Mutational analysis of an antibody Fv against a lipoyl-binding domain-containing protein

A leucine on one strand of the target lies where the heavy-chain binding loops of the starting antibody Fv converge. The target is a lipoyl-binding domain-containing protein from Candidatus Buchananbacteria, possibly a single domain of it. All structures and binding outcomes here are computed, not measured.

Target sequence: MIGQQGNFIWAIIPRYKRKVRPAPSSGKFIPRRQLLEPVAEKDIVAELIGADEKHELISAQWTGVVLTIAPPSQMQAGQKMYTIGIPV

Starting design: VH: QVQLVQSGAEVKKPGASVKLSCKASGFTFKRSVISWVRQAPGQGLEWMGEILMALGPSNYAQKFQGRVTITADTSTSTAYMELSSLRSEDTAVYYCARLQVGQDSEGDRIYLIGLDSWGQGTLVTVSS VL: DIQMTQSPSSLSASVGDKVTITCHASQGINSYLAWYQQKPGKAPKPLIYAASNLASGVPSRFSGGGSGADYTLTISSLQPEDFATYYCQQLYSSPWTFGQGTKVEIK

This is the structural model for those sequences.
């Protein structure tokens, strides 16, 4: 059986669990990590700034590696902020 | 300024091993992918393998599996390539290079762009 | 493994000529292809990414095209500094194989 191949980081990282972090609230999204950056649980990954200038610091819920992270943008609650890869 | 500075030329006998170094600067080494590519005299480029710093294990071309070991020391921002059981056909210039990656516009995938920064190369000569 | 075959293996051309180098993959690679320029005694440098995007600092006389399994590198008006060997590399399926190279000589 021939496996699916493609130009993705998965060709280098064959085994991991993917964890998606959706935005807990709406606001201006400011990423504080970069692609392939290792993070530990509780590390700050991003910031959401609400309409009244309320700042919410977004902490990693898992130890792993940043596989995707949104650019600076306006976000709605539930929109994907970033994905963490956890090696298995 | 992205730089990859490689160790100096080596002369080895058949059967020996060689370990080359590649010191990085000007970018965040801990989240990089470093590739090794060799070029025999008068010949083309040959991809040997790579290491993804963040998640660990190296990926090797089948031809070199069992003879090549690619490692890194993040505290010194240095990648290494060790090639064992050397033969005369291993005489080549060995390059390290950074594999640049990108993220699609929706942030769902990481794709491979290419080798955007290369070291100066290290000549390894294997002769009796 | 995906085999990459470049054509021609070498060519001679005059300053000002249009030069086209082709790269054929043994299967479709969905435009995941890079081009490199290498001058004697030097490391390769990037020219083109994702089949058609110019790398930073690359003169606009260079362009890339193609799709599927067949790709081209074009130099619209050859300059003396373009004397070099050119390589394609597929980035679709590991191992990330290179073409055998095309040597461009200036008449």
């Amino acid at each position: 059986m021939i496996g699916q191949q493609g130009n993705f980081i998965w060709a280098i990282i064959p085994r991991y669990k993917r964890k998606v972090r959706p935005a807990p609230s709406s606001g201006k999204f400011i990423p504080r990590r970069q692609l392939l950056e290792p993070v530990a649980e509780k590390d700050i990954v991003a910031e959401l700034i609400g309409a009244d200038e309320k700042h919410e610091l977004i902490s990693a819920q898992w130890t792993g590696v940043v596989l995707t992270i949104a650019p600076p943008s306006q976000m709605q609650a539930g929109q994907k902020m970033y994905t963490i890869g956890i090696p298995v | 300024q992205v730089q990859l500075v490689q160790s100096g030329a080596e002369v080895k006998k058949p059967g020996a091993s060689v370990k080359l170094s590649c010191k990085a600067s000007g970018f965040t080494f801990k989240r990089s992918v470093i590739s090794w590519v060799r070029q025999a005299p008068g010949q083309g480029l040959e991809w040997m393998g790579e290491i993804l710093m963040a998640l660990g294990p190296s990926n090797y071309a089948q031809k070199f599996q069992g003879r090549v070991t690619i490692t890194a020391d993040t505290s010194t921002s240095t990648a290494y390539m060790e090639l064992s059981s050397l033969r005369s056909e291993d005489t080549a210039v060995y390059y390290c290079a950074r594999l640049q990656v990108g993220q699609d516009s929706e942030g769902d995938r990481i794709y491979l762009i290419g080798l955007d920064s290369w070291g100066q190369g290290t000549l390894v000569t294997v002769s009796s | 493994d995906i085999q990459m075959t470049q054509s021609p293996s070498s060519l001679s051309a005059s300053v000002g000529d249009k030069v086209t180098i082709t790269c054929h993959a043994s299967q479709g690679i969905n435009s995941y292809l890079a081009w490199y320029q290498q001058k004697p005694g030097k490391a390769p440098k990037p020219l083109i990414y994702a089949a058609s995007n110019l790398a930073s600092g690359v003169p606009s006389r260079f362009s890339g095209g193609g799709s599927g399994a067949d790709y081209t590198l074009t130099i619209s008006s050859l300059q003396p500094e373009d004397f070099a060997t050119y390589y394609c590399q597929q980035l679709y399926s590991s191992p990330w194989t290179f073409g055998q190279g095309t040597k461009v000589e200036i008449k």

Numbering is sequential along each chain. Binder residues are marked heavy or light, and unmarked residues belong to the target. Initially, that leucine, L36, meets heavy R31, L52, V101 and I110, while the light chain lies against target G6, N7 and A11. Each variant derives from the template, the best design so far.

Heavy K30S shortens a CDR-H1 lysine that grazes target L36 and P38. Its predicted effect on binding, judged against the template, is neutral. The serine finds no stable partner, suggesting that the lysine contributes little in this pose. The template is unchanged.

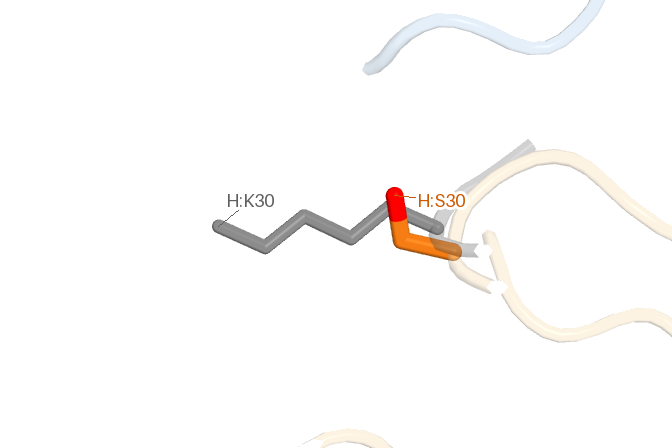
Heavy K30S, with the old side chain gray and the new one orange; target residues, blue in close-ups, are too distant to appear here. These views use one predicted model apiece and draw its polar contacts as dashes; only those that persist from model to model count as bonds in the text.

Heavy I110P replaces a CDR-H3 isoleucine that shares a backbone hydrogen bond with target I9 and rests against I9, L35, L36 and L67. Per the model, binding moves upward relative to the template. Proline touches target I9 and T68 but gives up the hydrogen bond. Its ring may compensate by holding the loop in a suitable shape. This variant becomes the template.

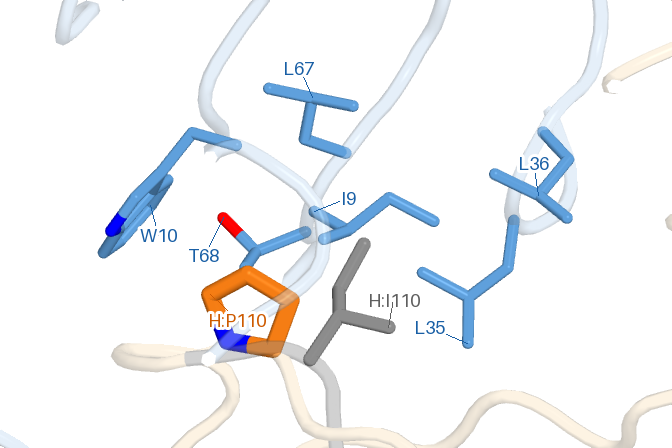
Heavy I110P with target I9, L35, L36, L67 and T68.

Heavy P110W exchanges that proline, which contacts target I9 and T68, for tryptophan. Put simply, the binder is predicted to stick far less tightly, and proline stays. No reliable pose emerges, so contacts cannot explain the result, although excess bulk and lost rigidity are plausible causes.

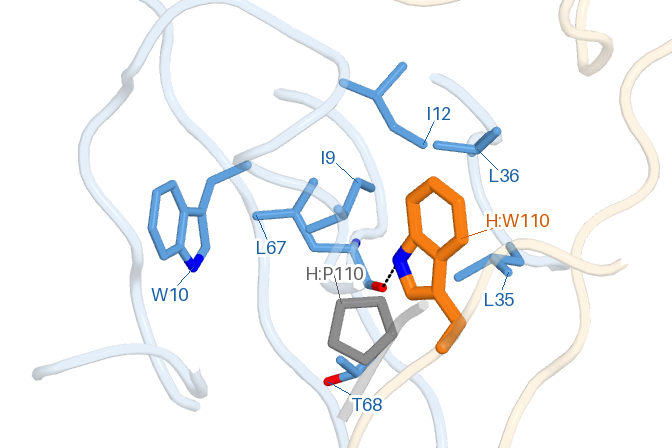
Heavy P110W with target I9, W10, L35, L36 and L67.

Light Y32N alters a CDR-L1 tyrosine lying against target G6. The computed effect on binding is neutral, and the template stands. Asparagine only brushes target Q4 and Q5, while heavy N59 gains a hydrogen bond to the backbone of target A11. The aromatic ring appears dispensable.

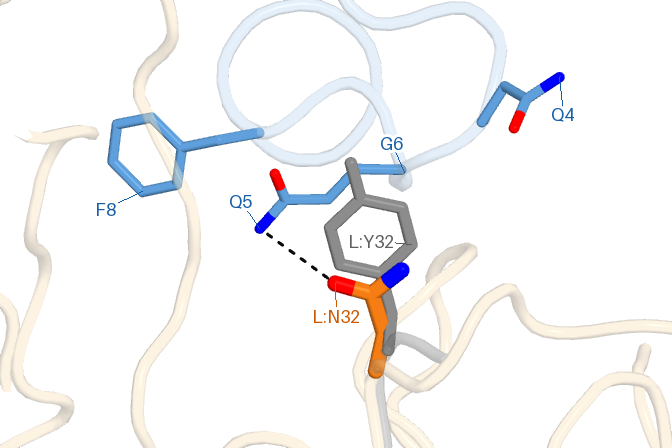
Light Y32N with target Q4, Q5, G6 and F8.

Light Y92N replaces a CDR-L3 tyrosine that contacts target Q5 and G6. Modelled binding moves neither up nor down, so tyrosine is retained. The asparagine forms a backbone-to-backbone hydrogen bond with target N7, which light Y32 also touches, perhaps offsetting the lost packing.

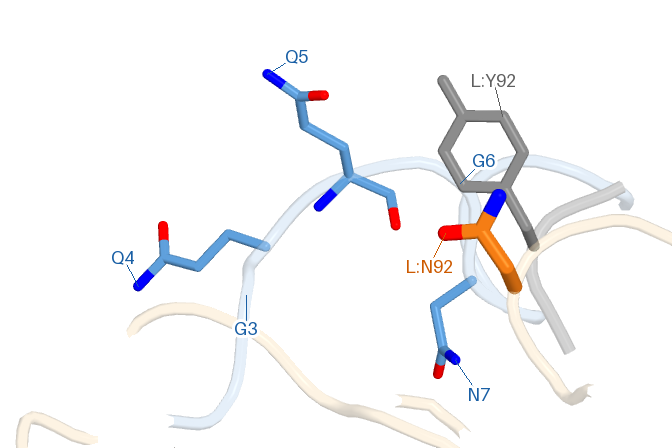
Light Y92N with target Q5, G6 and N7.

Heavy R109P changes a CDR-H3 arginine in marginal contact with target T68. The mutation is predicted to make the binder stick less tightly and is not kept. Proline meets target F8 and W10, and other contacts appear, but heavy Q103 loses its hydrogen bond to the backbone of target I69. Consecutive prolines may constrain the loop unfavorably.

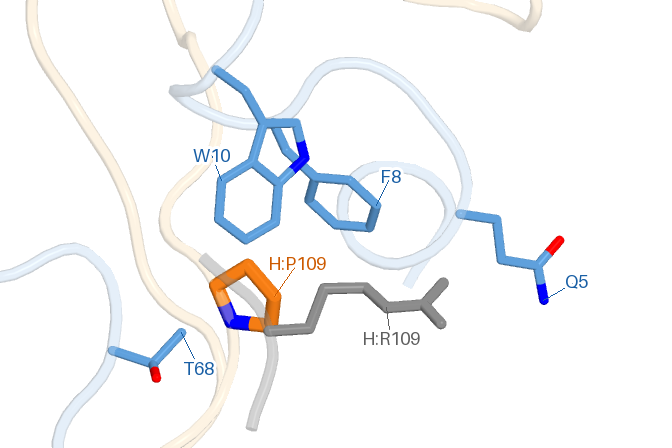
Heavy R109P with target Q5, F8, W10 and T68.

Heavy S105F places phenylalanine where a CDR-H3 serine just reaches target P71. The predicted effect on binding, judged against the template, is an improvement. The pose shifts, and the new residue lies against target T68, I69, A70, K80 and M81, with a hydrogen bond from its backbone to K80. Heavy K30 also gains a salt bridge with target E37. Covering a largely nonpolar patch with the ring probably helps, and this variant becomes the template.

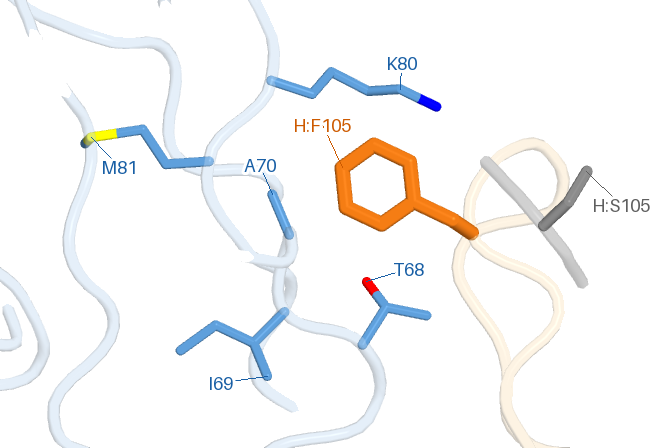
Heavy S105F with target T68, I69, A70, K80 and M81, the old binder overlaid on the new pose.

Heavy L112V trims a CDR-H3 leucine that touches target Q5 and hydrogen-bonds to it through the backbone. Per the model, binding stays about level, and leucine remains. Valine contacts target I9 and its backbone bonds to N7, apparently an even exchange.

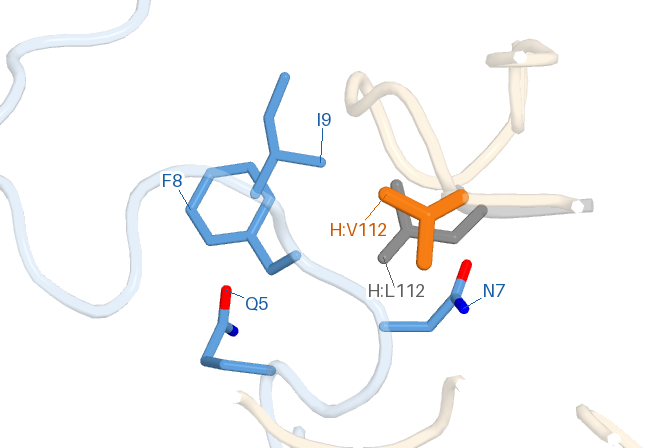
Heavy L112V with target Q5, N7, F8 and I9.

Light Y92E introduces a negative charge where tyrosine now rests on target Q5 and pairs with the backbone of G6. The binder is expected to stick much as before, and the template is unchanged. Glutamate only skims target N7, again suggesting that this position needs no ring.

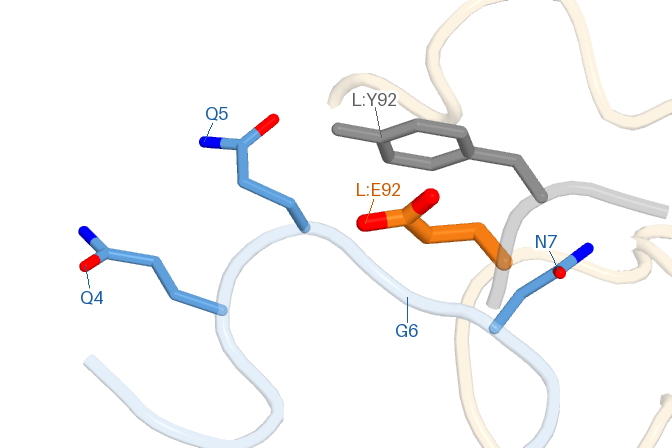
Light Y92E with target Q4, Q5, G6 and N7.

Light L91N replaces a CDR-L3 leucine whose backbone hydrogen-bonds to target Q5. The modelled effect on binding is neutral, so the mutation is set aside. The bond switches to target N7. Because it comes from the binder's backbone, side-chain identity may matter little.

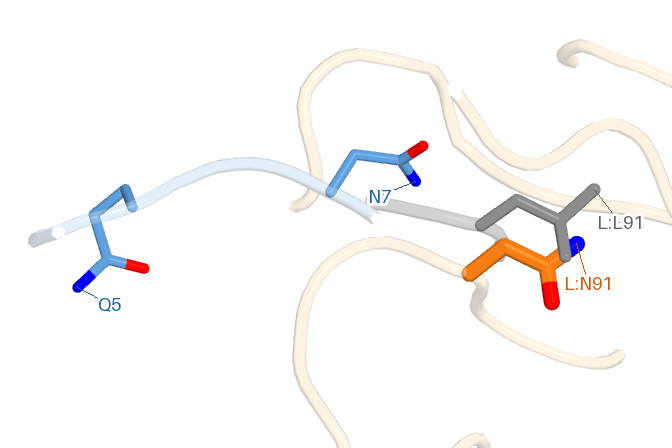
Light L91N with target Q5 and N7.

Heavy R31Y replaces a CDR-H1 arginine that lies against target Q34, L36 and E37 and hydrogen-bonds to Q34 and the L35 backbone. Predicted binding neither rises nor falls, and arginine stays. Tyrosine covers target Q34, E37 and P38 without those hydrogen bonds, and the heavy K30 salt bridge disappears. Ring packing may substitute for the polar interactions.

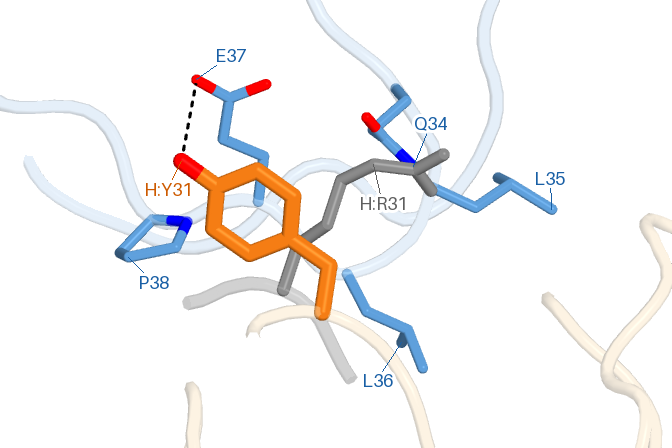
Heavy R31Y with target Q34, L35, L36, E37 and P38.

Heavy P110Y substitutes tyrosine for the proline, now nestled against target F8, I9 and L67. In short, the binder is predicted to hold the target far less tightly, and proline is retained. Tyrosine reaches target I9, W10, L35, L36 and L67, and heavy D108 gains a salt bridge with target R18. However, heavy K30 loses target E37 and heavy L55 loses target I13. As with tryptophan, a large residue lacking proline's constraint may disturb the wider fit.

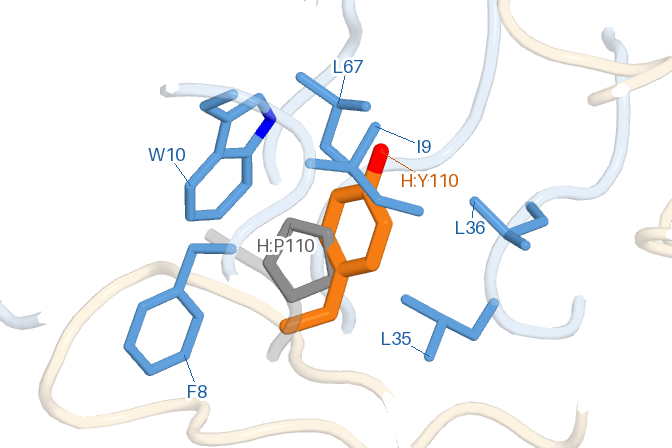
Heavy P110Y with target F8, I9, W10, L35, L36 and L67.

Heavy D108N neutralizes a CDR-H3 aspartate that forms a salt bridge with target K80 and a hydrogen bond with T83. Per the model, binding moves sharply downward, so aspartate stays. The pose shifts, asparagine scarcely reaches target T68 and K80, heavy F105 leaves target T68, and the heavy K30 salt bridge breaks. Since the two side chains are similar in size, the charge probably anchors the loop.

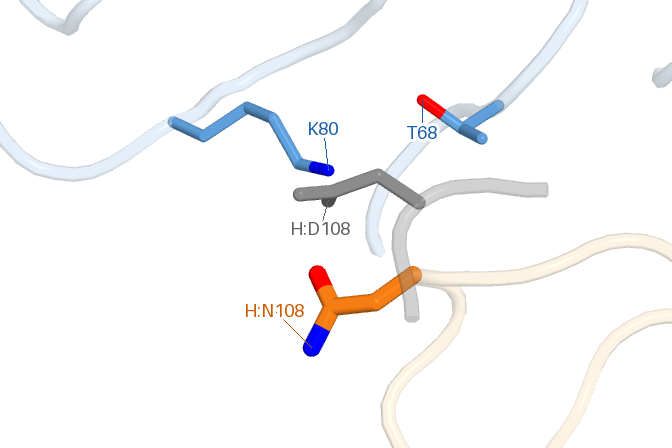
Heavy D108N with target T68 and K80, the old binder overlaid on the new pose.

Heavy L112N puts a polar residue in place of the leucine that touches and hydrogen-bonds to target Q5. The predicted effect on binding is neutral, leaving the template as it is. Asparagine lies against target F8 instead. Together with the valine variant, this suggests a tolerant position.

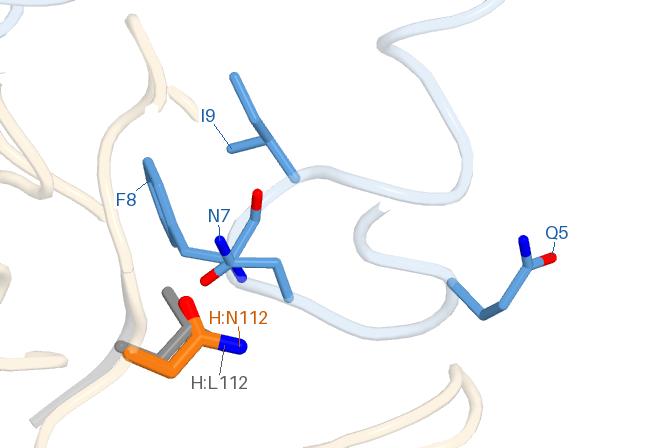
Heavy L112N with target Q5, N7, F8 and I9.

Heavy S58T adds a methyl group to a CDR-H2 serine with no persistent target contact. Computed binding moves upward, and this variant becomes the template. Threonine only grazes target I12, while heavy L55 trades target I13 for G64. These small changes do not clearly explain the gain.

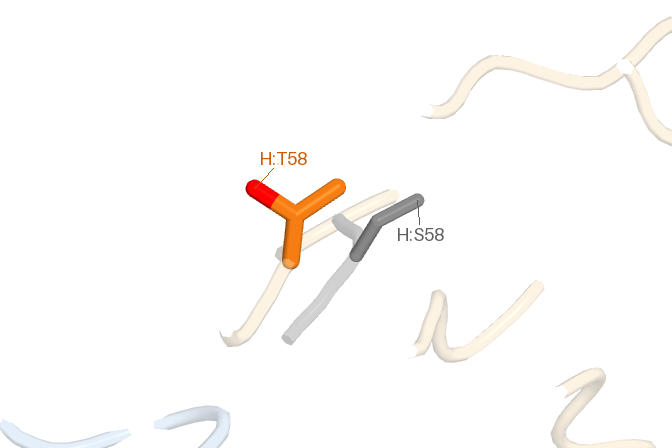
Heavy S58T, with no target residue near enough to be drawn.

Heavy P57S replaces a CDR-H2 proline resting on target I12 and I13. Put simply, the binder is predicted to stick about as before, and proline remains. Serine hydrogen-bonds to the backbone of target I12, possibly balancing the lost packing, and heavy L55 returns from target G64 to I13.

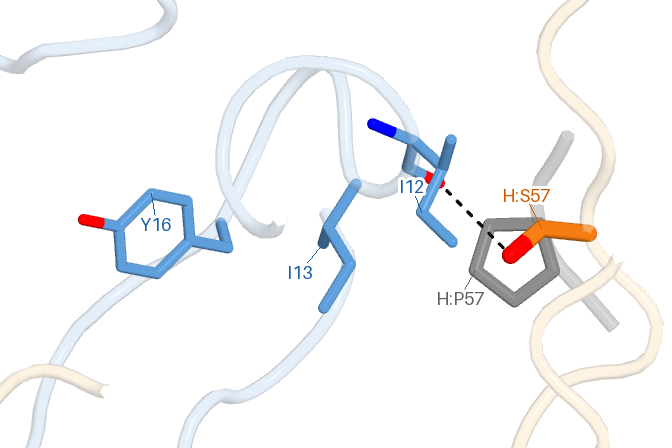
Heavy P57S with target I12, I13 and Y16.

The best design overall carries heavy S58T/S105F/I110P. It is predicted to bind far better than the starting design, and its interface is modelled with confidence.

Final design: VH: QVQLVQSGAEVKKPGASVKLSCKASGFTFKRSVISWVRQAPGQGLEWMGEILMALGPTNYAQKFQGRVTITADTSTSTAYMELSSLRSEDTAVYYCARLQVGQDFEGDRPYLIGLDSWGQGTLVTVSS VL: DIQMTQSPSSLSASVGDKVTITCHASQGINSYLAWYQQKPGKAPKPLIYAASNLASGVPSRFSGGGSGADYTLTISSLQPEDFATYYCQQLYSSPWTFGQGTKVEIK

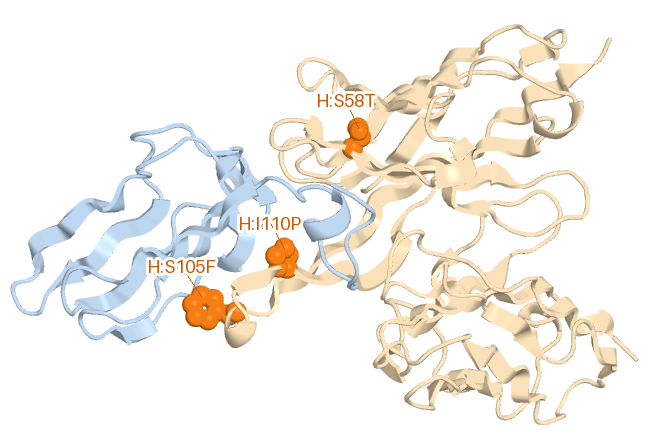
The final complex, with the target pale blue, the binder pale orange and the side chains that differ from the start as orange spheres.

Against this target, the predictions favor an interface carried by CDR-H3. They prefer phenylalanine at heavy 105 over target T68, I69, A70, K80 and M81, a negatively charged aspartate at heavy 108 beside target K80 and T83, and a compact proline at heavy 110 against target I9 and L67. Threonine is favored over serine at heavy 58, for unclear reasons. Nonpolar heavy L52 and V101 cover target L36, and heavy A54 and L55 cover target V65, although no variant tests them.

Heavy 30, 31, 57 and 112 and light 32, 91 and 92 accept the mutations tried with little change in predicted binding. The changes to avoid, according to the predictions, are a large aromatic residue at heavy 110, loss of the charge at heavy 108 and, less severely, a proline at heavy 109 next to the one at heavy 110.